Student: The target is an XRE family transcriptional regulator from Clostridia.

Target sequence: MKKFCPVCGIEQETEIIEKEEASNVRGDEIKALARIRVCSVCGEELFDEELEEGNIKRVYDIYREKHGILSTKEIRNIRENYGLSQRAFAKLLGIGEASIARYETGALPEKSLSNLLMLLKDPKNMEKLLEKNEDVLSQREKARLIRRIEEMKEERENTLKISEELYKLLEEKAKREGKTTDKFVEEILIKVI

Starting binder: MSLAEMARKVIEKLKEDPEKNRLRIEFAEKMLKFLEKKPDDEYGVGTQSMENFLRSAYAELFG

A model of the two together, with the target as the first chain:
Amino acid sequence: MKKFCPVCGIEQETEIIEKEEASNVRGDEIKALARIRVCSVCGEELFDEELEEGNIKRVYDIYREKHGILSTKEIRNIRENYGLSQRAFAKLLGIGEASIARYETGALPEKSLSNLLMLLKDPKNMEKLLEKNEDVLSQREKARLIRRIEEMKEERENTLKISEELYKLLEEKAKREGKTTDKFVEEILIKVI
Amino acid sequence: MSLAEMARKVIEKLKEDPEKNRLRIEFAEKMLKFLEKKPDDEYGVGTQSMENFLRSAYAELFG
């Protein structure tokens, strides 16, 4: 494939090589595989947008894993699980309208934003956020989000409703055996399943 | 200085003689569009080829 070579000053035949490169991301050295277009005549490394998008993605994915930052997919899944548009989600978070789109396509968020997003996986935390930010959403968006929050709360609360009297009895029996109530109940249920 | 800011300065300088520098301007403009997709310079973008080209061109043009 021919591409402009800035050293040769003309279009030249090119090839793709692979090598490990070190990059500096927010002061941390990240080593990742790079696919690099080179001039077949002079060997100069040539900018190639598609290859560089792949190279940056590999570097950022390593950085995310090392520093506990959510992946682009995880960020998108959090938003989509609530049924929010990128714009509505950004408004709710108090960040720029384009920011969610950028984070879902490869930009690195700050660690603080990533931590906030991680907490929002729990619908109880999204409910608290909405309570302080109701005005940023339309009535339709707000109603949909409230419904989705309640659905997610029910999905996450995999609990049995039992009487207070039965719970206290289970608690007493667990103490007699030197176990937590949860462990005692689990052992009983495992025996009958 | 961010790589995107450096690219802008390189392009501005090259445009002082646009006929001589047409292909270098085109090359640098493609790189700038790529860098502007990643607008947060704090994230320290990327591969050595972009950084090497821009730093070399900047040093040549601004001395």
């Amino acid at each position: 494939m021919k591409k402009f070579c800035p050293v040769c000053g003309i279009e030249q035949e090119t090839e793709i090589i692979e090598k490990e490169e070190a990059s500096n991301v927010r002061g941390d050295e990240i080593k990742a595989l790079a696919r690099i277009r080179v001039c077949s005549v002079c060997g100069e490394e040539l900018f190639d947008e598609e290859l560089e998008e792949g190279n940056i993605k590999r570097v950022y994915d390593i950085y995310r894993e090392k520093h506990g930052i959510l992946s682009t997919k995880e960020i998108r899944n959090i938003r989509e699980n609530y049924g929010l548009s990128q714009r509505a989600f950004a408004k709710l978070l108090g960040i720029g309208e384009a920011s969610i789109a950028r984070y879902e396509t490869g930009a690195l968020p700050e660690k603080s934003l990533s931590n906030l997003l991680m907490l929002l996986k729990d619908p109880k935390n999204m409910e608290k956020l909405l309570e302080k930010n109701e005005d940023v959403l339309s009535q339709r968006e707000k109603a949909r989000l409230i419904r989705r929050i309640e659905e997610m709360k029910e999905e996450r609360e995999n609990t049995l409703k039992i009487s207070e009297e039965l719970y206290k009895l289970l608690e007493e029996k667990a103490k007699r055996e030197g176990k937590t109530t949860d462990k005692f109940v689990e052992e009983i249920l495992i025996k009958v399943i | 200085m961010s790589l995107a800011e450096m690219a802008r300065k390189v392009i501005e300088k090259l445009k002082e003689d646009p006929e001589k520098n047409r292909l270098r301007i085109e090359f640098a403009e493609k790189m700038l569009k790529f860098l502007e997709k990643k607008p947060d310079d704090e994230y320290g973008v990327g591969t050595q080829s972009m950084e090497n080209f821009l730093r070399s061109a900047y040093a040549e043009l601004f001395g």

Tutor: All structures and outcomes here are computed predictions, not measurements.

Student: What do the binder edits D40A, E42S and Y43W do together?

Tutor: Predicted affinity holds level, so the start remains the working design. In the binder's loop, Y43 hydrogen-bonds to target R26 and the L108 backbone, whereas W43 rests against target I56 and Y60 in a shifted pose. S42 removes a negative charge near target E110, and position 40 makes no lasting contact either way. Gains and losses may cancel.

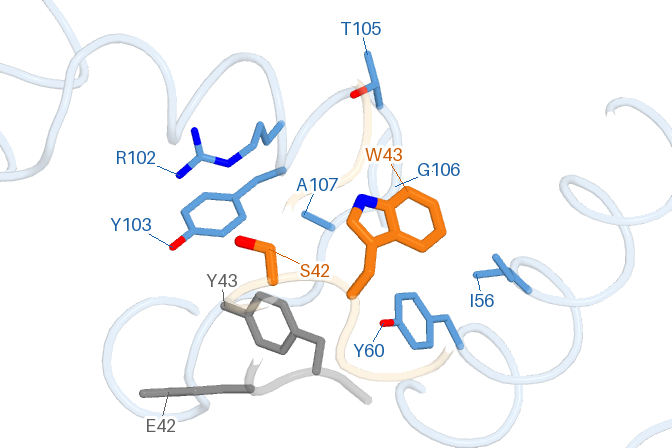
Binder edits Y43W and E42S near target I56, Y60 and R102, with old side chains gray, new ones orange and target residues blue. In every panel, a dashed line is a polar contact in that particular model; the text follows the consensus of the predictions, so the two can differ.

Student: And S49I, in helix 3?

Tutor: Predicted affinity rises sharply, and this becomes the working design. Serine touches target E45 and hydrogen-bonds to E52. Isoleucine gives up that bond but lies against target E45, L46 and F47, and the pose shifts. Covering this nonpolar patch is probably worth more than the polar contact.

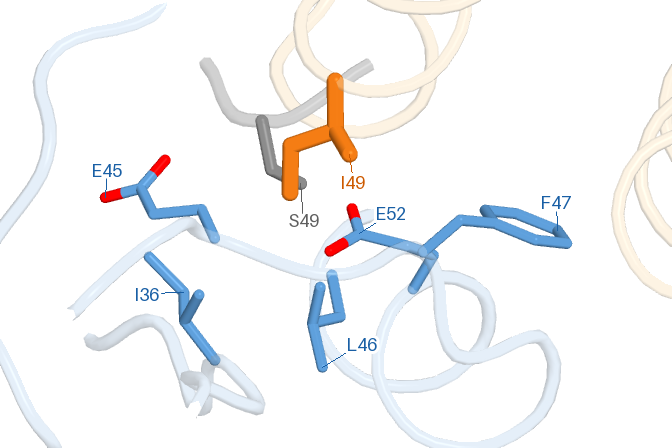
Binder edit S49I beside target E45, L46, F47 and E52.

Student: What about L23R, in helix 2?

Tutor: It comes out behind in the prediction, so leucine stays. L23 leans on target F4, while arginine forms salt bridges with target E21, E45 and E52 in a different pose. Those bridges apparently fail to make up for leaving the earlier arrangement.

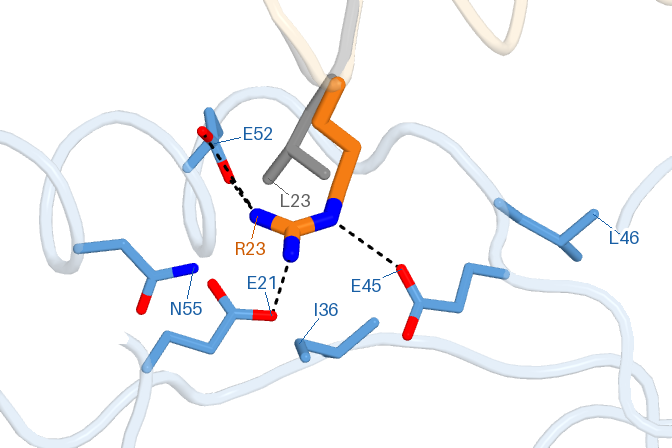
Binder edit L23R near target E21, E45 and E52, with the old binder laid onto the new pose.

Student: How does a candidate with A7V, Y43P and V45S fare?

Tutor: Predicted affinity falls steeply, and none of them is kept. Position 7, in helix 1, has no steady contact before or after, and both loop positions only graze the target. The pose shifts. Proline's rigidity or the loss of nonpolar valine might disturb the loop, but no single edit can be blamed.

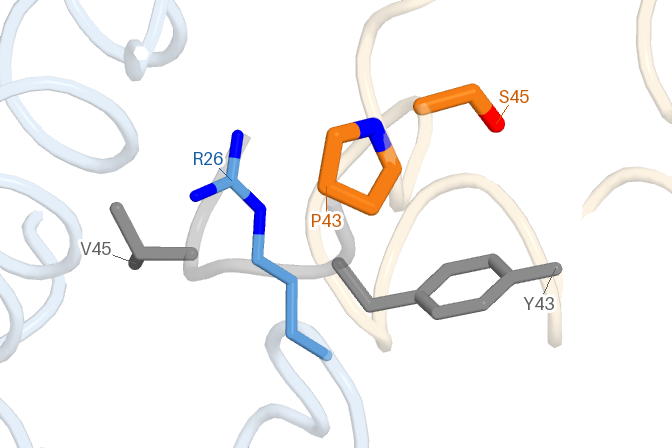
Binder edits V45S and Y43P with target R26, the old binder overlaid on the new pose.

Student: What happens with M31Y, in helix 2?

Tutor: This candidate lands far behind in the prediction and is dropped. Methionine sits against target F47; with tyrosine, the binder cannot be placed reliably. The bulky, rigid ring may not fit there.

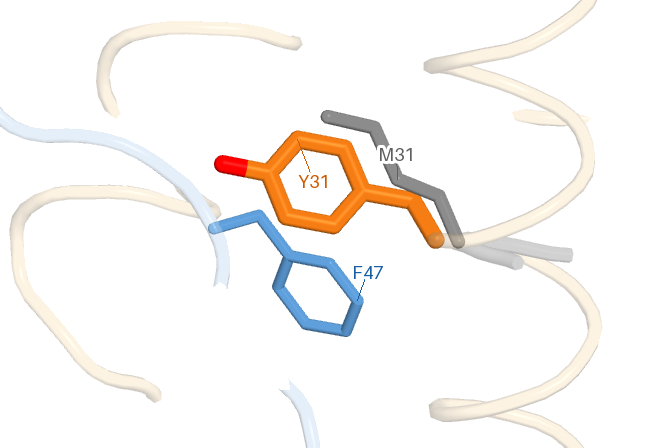
Binder edit M31Y beside target F47.

Student: And F27Y, on the same helix?

Tutor: It comes out ahead in the prediction and joins the working design. The ring keeps its contacts with target F4, P6 and F47 and adds a hydrogen bond to the F47 backbone. The likely benefit is that the new hydroxyl finds a partner without sacrificing packing.

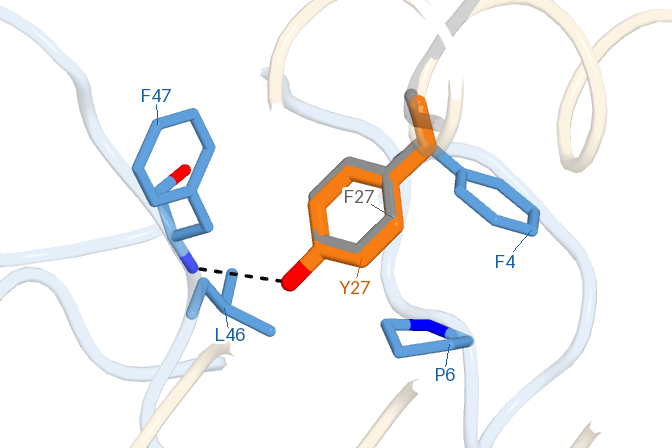
Binder edit F27Y among target F4, P6 and F47.

Student: What does I49V do?

Tutor: Predicted affinity is about the same, so I49 stays. Valine meets the same target residues, E45, L46 and F47, and contacts appear elsewhere, including a hydrogen bond from binder E42 to target Y60. Either branched, nonpolar side chain seems to suit this patch.

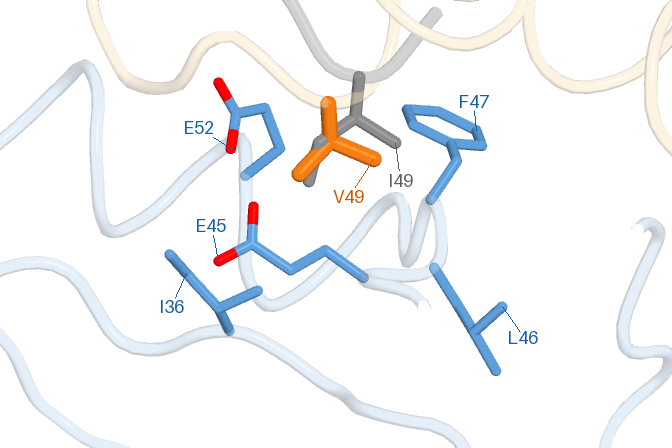
Binder edit I49V beside target E45, L46 and F47.

Student: How about R24Y, in helix 2?

Tutor: The prediction is roughly a tie, and R24 remains. Both side chains touch target F4. Tyrosine also reaches target P6 and hydrogen-bonds to its backbone, so the contacts don't explain the lack of gain.

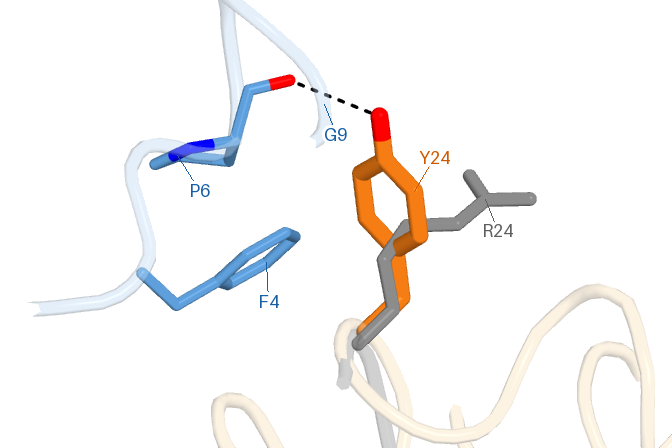
Binder edit R24Y near target F4 and P6.

Student: And F53Y, in helix 3?

Tutor: Predicted affinity hardly moves, leaving F53 in place. Either ring rests on target P6. Unlike the hydroxyl at binder position 27, this one finds no target partner, which may be why it adds nothing.

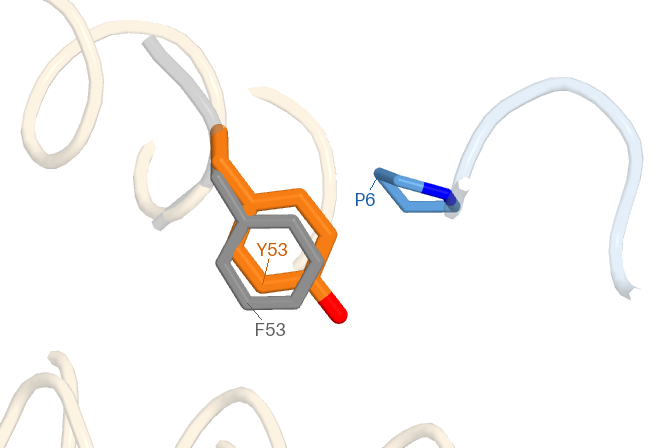
Binder edit F53Y beside target P6.

Student: What about L23H?

Tutor: It draws level in the prediction, and the working design keeps leucine. Histidine preserves the contact with target F4 that arginine loses, suggesting that this contact matters more than the exact side chain making it.

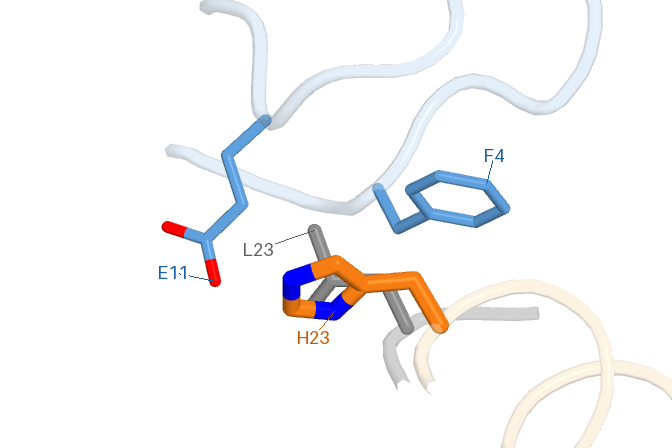
Binder edit L23H near target F4 and E11.

Student: What comes of Y43K, in the loop?

Tutor: There is little change in predicted affinity, so Y43 stays. In the current working design, tyrosine has no lasting hold on the target, and neither does lysine. Binder P39 picks up a contact with target A107, without evident benefit.

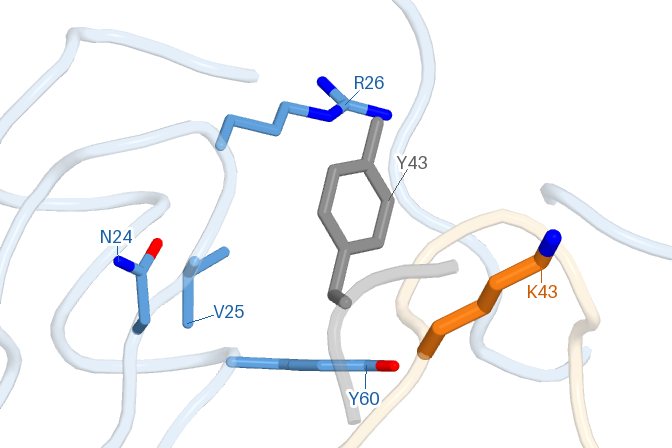
Binder edit Y43K with target N24, R26 and Y60.

Student: And M31I, D41L and Q48K together?

Tutor: Predicted affinity rises, and all three enter the working design. I31 keeps methionine's contact with target F47. In the loop, D41 only brushes target Y60, whereas L41 settles against target I56. In helix 3, Q48 has no steady partner, while K48 forms salt bridges with target E21 and E45, despite the like charge of target K19 nearby. Binder K38 and D40 also gain salt bridges, to target E53 and R102 respectively. Nonpolar packing and charge pairing plausibly both help, but the credit belongs to the set.

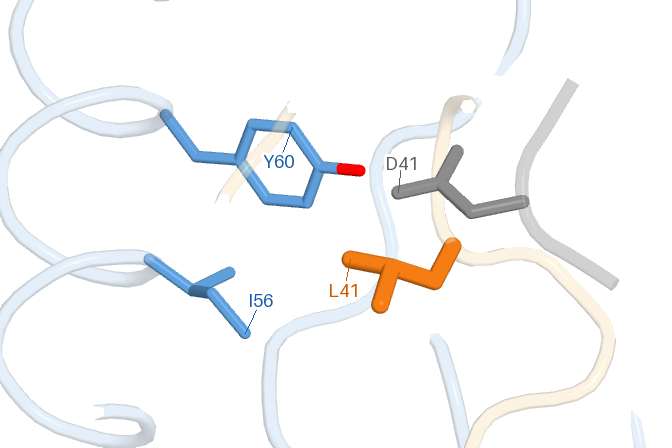
Binder edit D41L near target I56 and Y60.

Student: What does K48R do from there?

Tutor: The two finish about even in the prediction, so lysine is retained. Arginine likewise pairs with target E21 and E45 and sits near K19, while binder I49 adds a contact with target I36. Either positive side chain appears to serve.

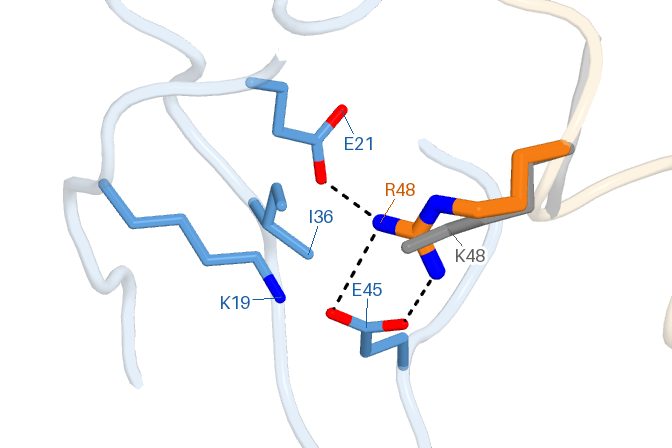
Binder edit K48R among target K19, E21 and E45.

Student: And E42Q, in the loop?

Tutor: Predicted affinity is essentially unchanged, and E42 stays. Glutamate now forms a salt bridge with target R26; glutamine hydrogen-bonds to that residue's backbone instead. Both bond to target Y60 through their own backbone, so the charge looks dispensable.

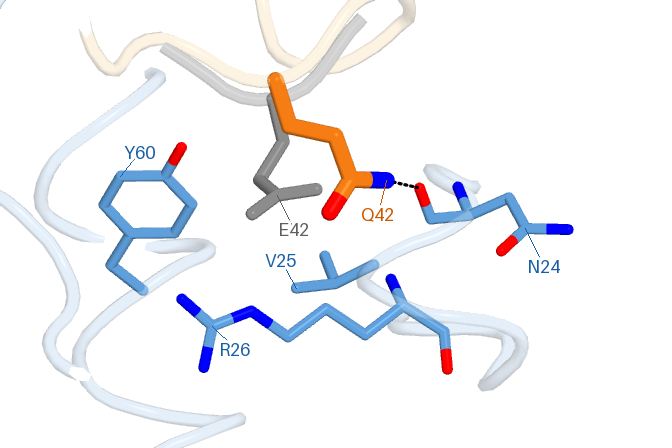
Binder edit E42Q near target R26 and Y60.

Student: What about R24I, K30Y and F34M, all in helix 2?

Tutor: That candidate comes out behind in the prediction and is set aside. I24 still touches target F4. Y30 presses against target F47, which lysine only skims, and bonds to the backbone of target E49. But where F34 spans target F47, E49, E52, E53 and I56, methionine keeps only F47 and E49. Binder Y27 also loses its packing against target F47, and binder K38 its hold on target E53 and I56. Losing the broad ring may be the cost, though the edits aren't separated.

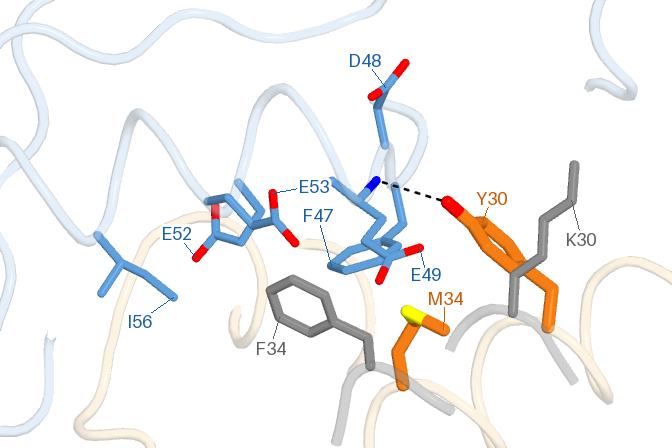
Binder edits F34M and K30Y near target F47, E49, E53 and I56.

Student: Which design is best overall?

Tutor: The working design carrying F27Y, M31I, D41L, Q48K and S49I, which comes out far ahead of the start in the prediction, with a confidently modelled interface.

Its sequence: MSLAEMARKVIEKLKEDPEKNRLRIEYAEKILKFLEKKPDLEYGVGTKIMENFLRSAYAELFG

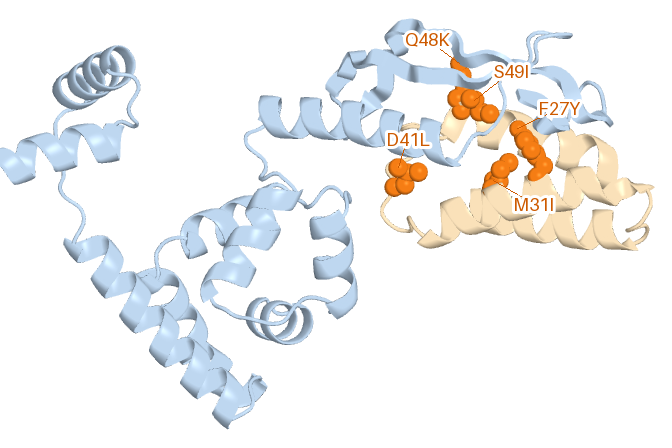
The final complex, with the target pale blue, the binder pale orange and side chains that differ from the start as orange spheres.

Student: So what does this target want from a binder?

Tutor: The predictions favor nonpolar cover over target F4, P6, L46 and F47. On the binder, that means isoleucine or valine at 49, tyrosine at 27 for packing plus a backbone hydrogen bond, and methionine or isoleucine at 31, supported by L23, F34, M50 and an aromatic ring at 53. Around that core, they favor a combination that includes leucine at 41 against target I56 and a positive residue at 48 facing target E21 and E45. They disfavor serine at 49, tyrosine at 31 and arginine at 23, along with the combinations that put proline and serine in the loop or replace F34. Extra polar contacts look most useful when the existing packing survives.